# Designing an antibody Fv against an actinomycete recombinase

A lone phenylalanine, the only one in the target sequence, sits on a helix among leucines and isoleucines, with charged residues around them. This surface of a recombinase from Actinomycetes was the site for an antibody Fv. All structures and binding effects here were computed, not measured.

Target, possibly one domain of the protein: MININPKMLPRLDEIEVDLLARRARAEAEGWLGEIEGIDLTLIFLRQKRDQTRRLARVAPIHLGMPGMPTPGEA

Starting Fv: VH: EVQLVESGGGLVQPGGSLRLSCVASGLTVGSYAMSWVRQAPGKGLEWVSAISGPGGITYYSDSVKGRFTISRDSSMNTLYLQMDSLRVEDTAVYFCARMVDYELGPGETVLLYIVYWGQGTLVTVSS VL: QSVVTQPPSVSAAPGQKVTISCSGGSFELELMDVSWYQQLPGTAPKLLIYDDDKRASGIPDRFSGSKSGTSATLDITGLQTGDEADYYCGTFDLLKRAWVFGGGTKLTVL

Numbering is sequential along each chain, not a standard antibody scheme. Binder residues are marked VH or VL.

The phenylalanine is target F44. Initially, CDR-H3 lay against it and target L40 and I43, while CDR-L1 reached target R11, I15 and L45. Each mutant was compared with the working design, the best so far.

## 1. VH L104V, VL F92Y

This pair was computed to be unfavorable. In CDR-H3, VH L104 had touched target L40, I43, F44 and Q47. The shorter valine kept the backbone hydrogen bond to Q47 but packed against only I43 and F44. In CDR-L3, the more polar VL Y92 scarcely reached target L40, which phenylalanine had contacted. Either loss could have mattered.

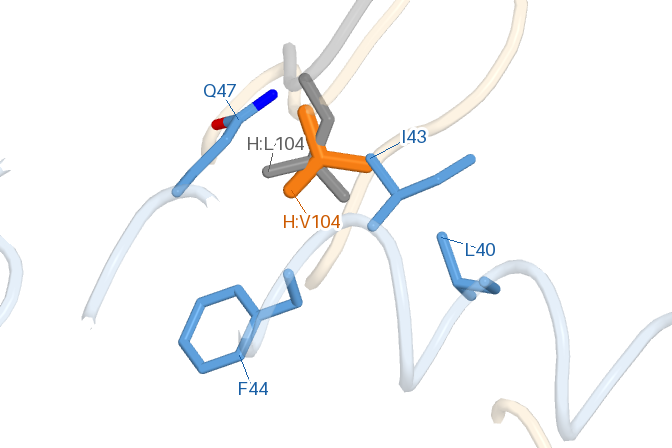
VH L104V beside target L40, I43, F44 and Q47, with the old side chain gray, the new one orange and target residues blue. The close-ups each come from a single predicted structure, whose polar contacts are dashed; only those that persist from model to model count as bonds in the text.

## 2. VL E30A, M32L, D33T, D51F

Predicted affinity decreased sharply with these four edits. The mutant could not be placed reliably, leaving its contacts unknown. Previously, VL E30 had formed a salt bridge with target R11, which alanine cannot make. VL M32 had touched target F44, and VL D51 target M1.

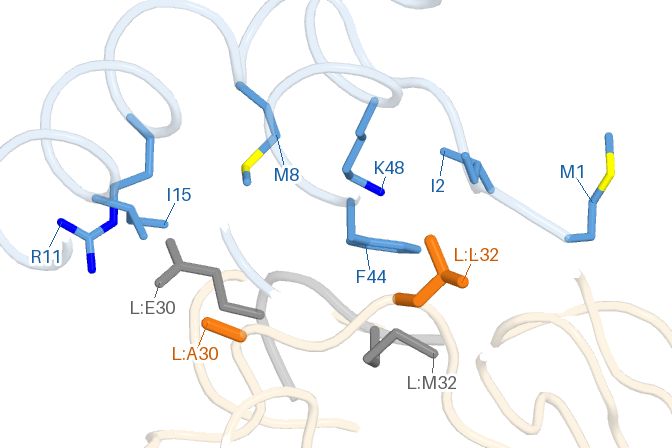
VL E30A and M32L laid onto the earlier pose, near target M8, R11 and F44.

## 3. VH L112S, VL S26D, E30A, L94T

The mutant was predicted to bind much more weakly. VL T94 gained a hydrogen bond to target T41 but gave up leucine's contact with F44. VH S112 lost target M1. Both links to target R11, the VL S26 hydrogen bond and VL E30 salt bridge, disappeared, and the new aspartate did not replace them.

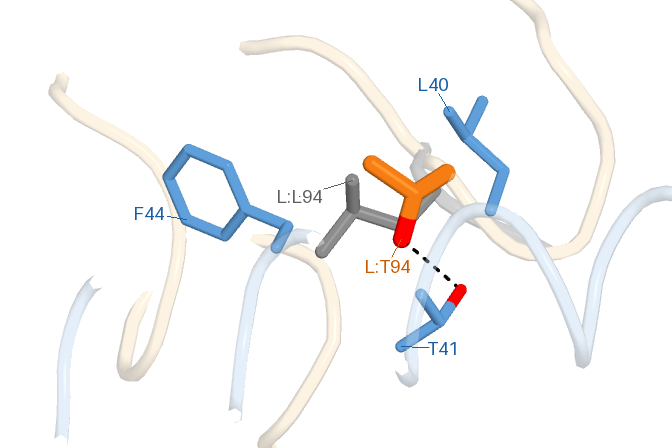
VL L94T beside target L40, T41 and F44.

## 4. VL S26T, D33T

With two new threonines in CDR-L1, predicted affinity increased. VL T26 kept the hydrogen bond to target R11 and added packing against I15, plausibly through its extra methyl group. VL T33, like the aspartate, only grazed the target's N-terminal loop. Although VL L31 lost its backbone hydrogen bond to target K48, both edits entered the working design.

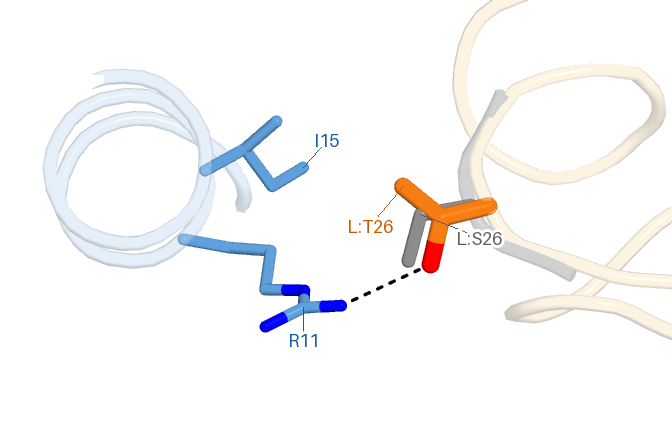
VL S26T beside target R11 and I15.

## 5. VL L31F, L94N

These edits were computed to be strongly unfavorable, and no dependable pose emerged. VL L31 had rested against target I15 and L45, and VL L94 against target T41 and F44. A bulky ring may have crowded the first site, or a polar amide may have suited the second poorly.

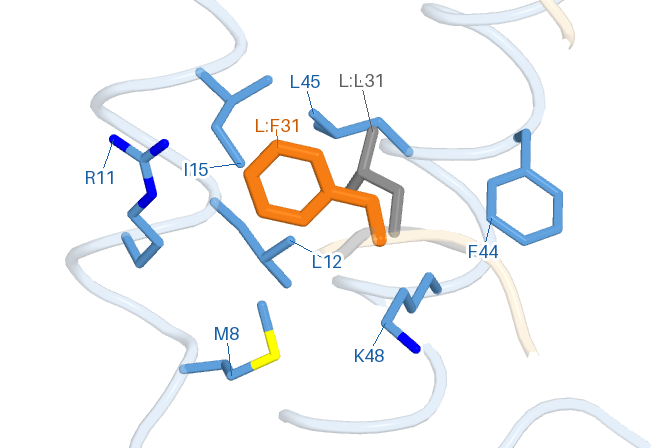
VL L31F laid onto the earlier pose, near target I15, F44, L45 and K48.

## 6. VH V29I, VL F92Y

The result was inferior by the score. VH position 29 had no lasting target contact with either side chain. VL Y92 again drew away from target L40, and VH V110 lost that residue too. Two setbacks sharing F92Y suggested that its hydroxyl was unwelcome, though it was never tested alone.

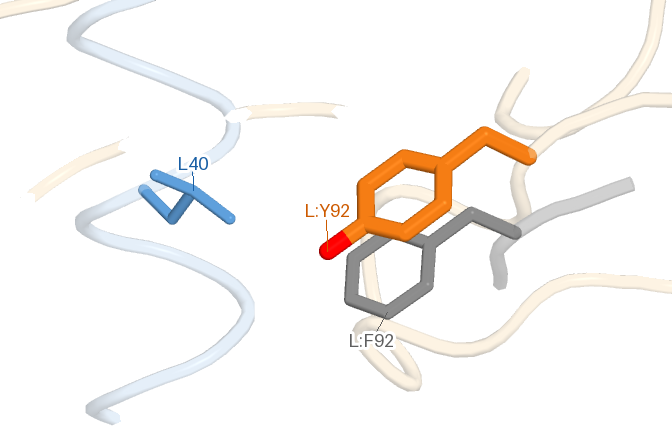
VL F92Y beside target L40.

## 7. VH T28S, E108Y, VL T26S

This mutant was expected to be a far weaker binder. VH Y108 touched target L40 and I43 just as glutamate had, and VH position 28 stayed off the interface. VL S26 lost both the packing on target I15 and the hydrogen bond to R11, while VL F27 lost target T41. A loosened CDR-L1 was one possible cause.

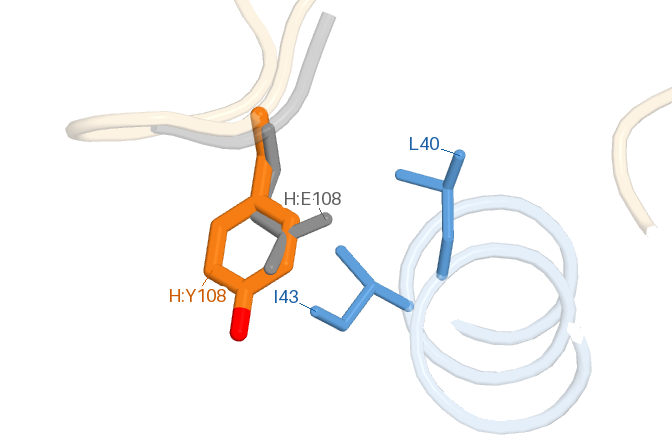
VH E108Y beside target L40 and I43.

## 8. VL F92L, L94P

Editing CDR-L3 at these two positions greatly decreased predicted affinity. The original side chains had covered target L40, T41 and F44. Leucine removes an aromatic ring and proline restricts the backbone, but without a trustworthy pose neither could be singled out.

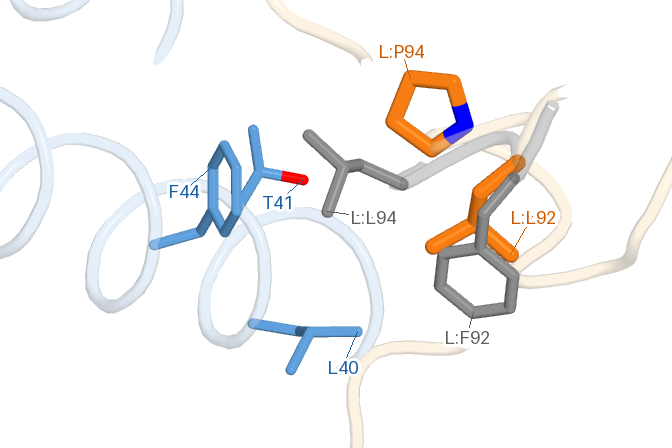
VL L94P and F92L laid onto the earlier pose, near target L40, T41 and F44.

## 9. VH E108N, VL D53H, L95F

The combination was far inferior by the score. VH N108 kept target L40 but lost I43, and VL H53 merely brushed target N3. VL F95 traded leucine's contact with target I38 for L19, R22 and T41. Its wider reach did not rescue the mutant, and the contacts did not clearly explain so large a drop.

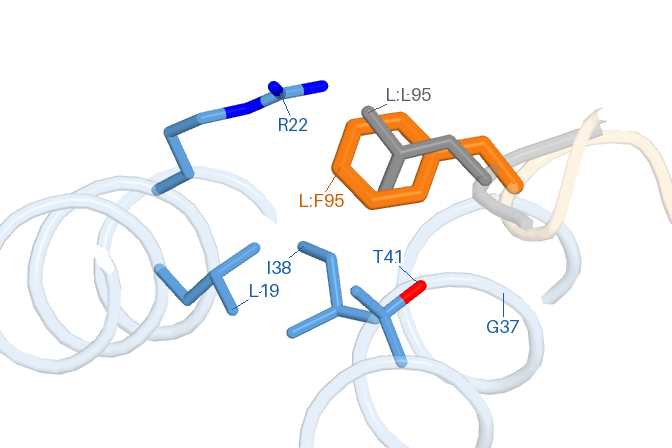
VL L95F among target L19, R22, G37, I38 and T41.

## 10. VH L104S, T109Y, VL R97Y

Much weaker binding was predicted for this mutant, whose placement was uncertain. Serine removed the hydrophobic bulk that VH L104 had laid across target L40, I43 and F44. VL Y97 lacked the charge for arginine's salt bridge with target E36. VH T109 had been only marginally in contact.

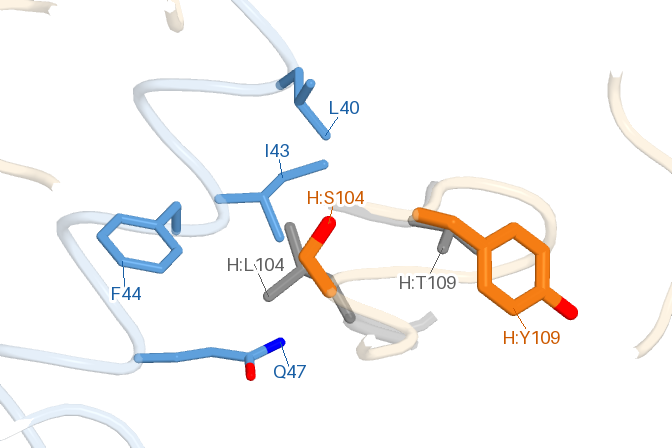
VH L104S and T109Y laid onto the earlier pose, near target L40, I43, F44 and Q47.

## 11. VH S52A, T58I, VL T33D, L94P

Together these edits were computed to be favorable. The restored VL D33 now formed a salt bridge with target K48 and a hydrogen bond to the N3 backbone, both absent at the start. VL P94 kept target T41 but left F44, so proline was tolerable with VL F92 retained.

Neither CDR-H2 edit made a stable target contact. VH Y102 gained target F44 and a hydrogen bond to Q51, while VL T26 lost its bond to target R11. All four edits were carried forward, their separate contributions unknown.

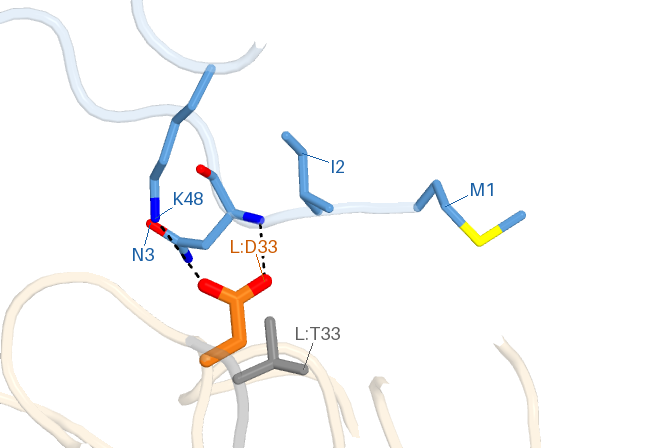
VL T33D beside target M1, I2, N3 and K48.

## 12. VH D101E, E103Q, V110F

This CDR-H3 mutant was predicted to bind more tightly. Valine at VH 110 had touched target L40 and F44, and phenylalanine added T41, plausibly covering the helix more fully. VH E101 and Q103 made little or no contact. VH Y102 gained a hydrogen bond to target Q47, while VL F92 lost target L40. All three edits joined the working design.

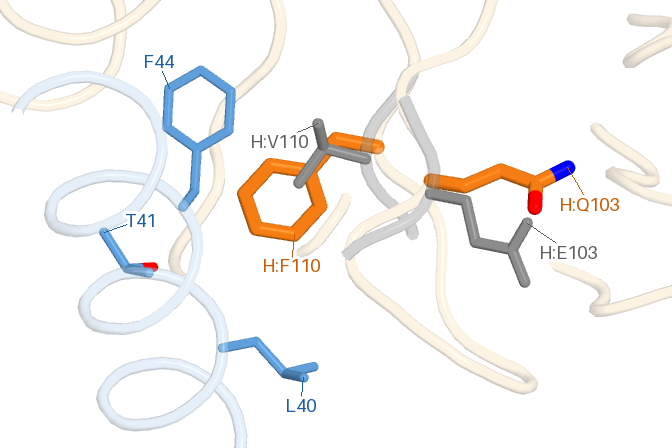
VH V110F and E103Q, with target L40, T41 and F44.

## 13. VH F110S, VL L31I

Predicted affinity fell steeply. The small, polar VH S110 kept only target F44, abandoning L40 and T41. VL I31 still touched target F44 and L45 but lost the backbone hydrogen bond to K48, which leucine had by then regained. VL K67 also came near target K48, a potentially repulsive pairing.

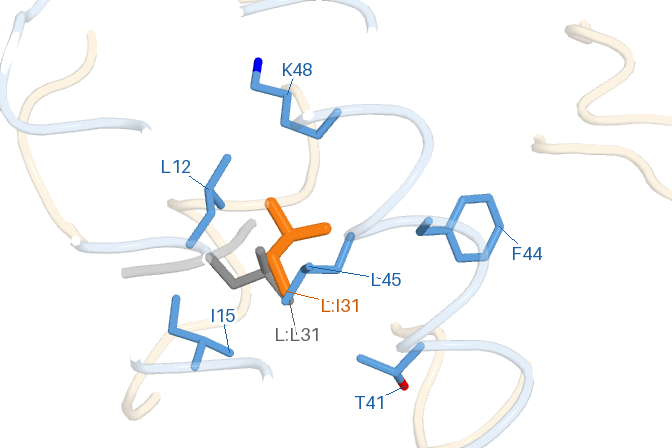
VL L31I among target L12, I15, T41, F44, L45 and K48.

## 14. VH Y102I, VL F27E, E30I, D33A

A far weaker binder was expected from these edits, and no convincing pose was found. They removed the VH Y102 hydroxyl, the VL F27 ring that had packed against target I15, L19 and R22, and the carboxylates paired with target R11 and K48. The cost could not be divided among them.

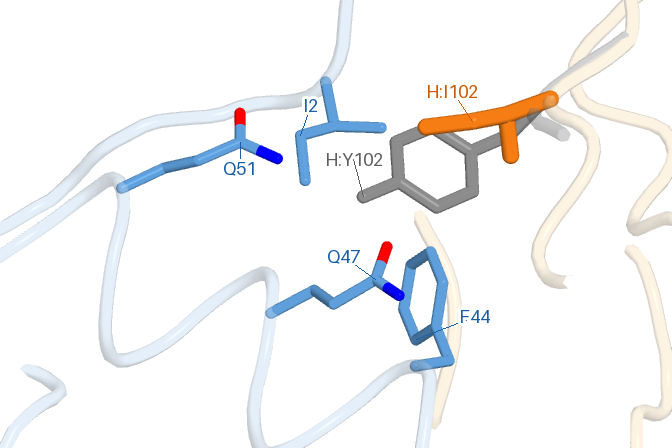
VH Y102I laid onto the earlier pose, near target I2, F44, Q47 and Q51.

## 15. VH F110L, VL D53E

This pair was computed to be highly unfavorable. VH L110 held target L40 and F44 but missed T41, as valine had. VL position 53 hardly touched the target with either acid, and VH Y102 lost its packing on target Q47. The ring at VH 110 probably mattered, though no mutant isolated it.

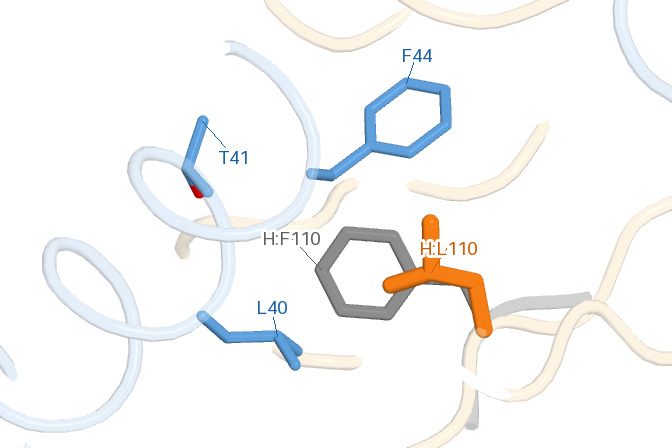
VH F110L beside target L40, T41 and F44.

## What this target wants from a binder

Mutant 12 was the best overall, with a confidently modelled interface and much higher predicted affinity than the start. It carried VH S52A, T58I, D101E, E103Q and V110F, with VL S26T and L94P.

Final Fv: VH: EVQLVESGGGLVQPGGSLRLSCVASGLTVGSYAMSWVRQAPGKGLEWVSAIAGPGGIIYYSDSVKGRFTISRDSSMNTLYLQMDSLRVEDTAVYFCARMVEYQLGPGETFLLYIVYWGQGTLVTVSS VL: QSVVTQPPSVSAAPGQKVTISCSGGTFELELMDVSWYQQLPGTAPKLLIYDDDKRASGIPDRFSGSKSGTSATLDITGLQTGDEADYYCGTFDPLKRAWVFGGGTKLTVL

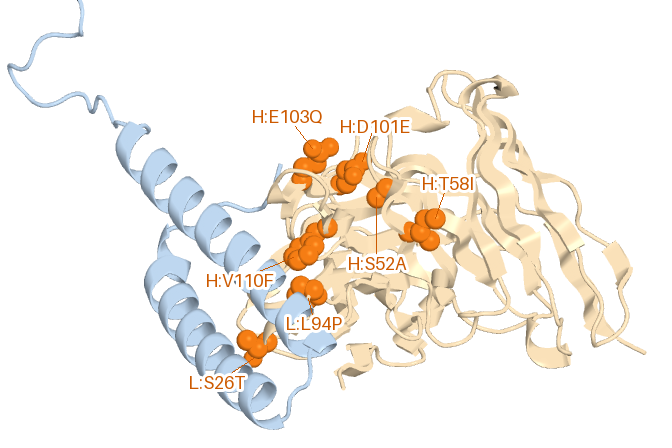
The final complex, with the target pale blue, the binder pale orange and side chains that differ from the start as orange spheres.

The predictions favored hydrophobic cover around target L40, T41, I43, F44 and L45, supplied by phenylalanine at VH 110, leucines at VH 104 and VL 31, and methionine at VL 32. VH Y102 combined packing with hydrogen bonds to target Q47 and Q51. VL T26 and F27 covered target I15, while VL P94 and L95 met target T41 and I38.

Around this patch, the favored design matched charges: VL E30 with target R11, VL D33 with target K48, and VL R97 with target E36. Position 33 depended on context, since threonine also appeared in an improved mutant.

The predictions argued against shrinking VH 104 or 110, replacing VL L31 or F92, and removing the VL E30 charge. Because every mutant combined edits, these preferences remain inferences.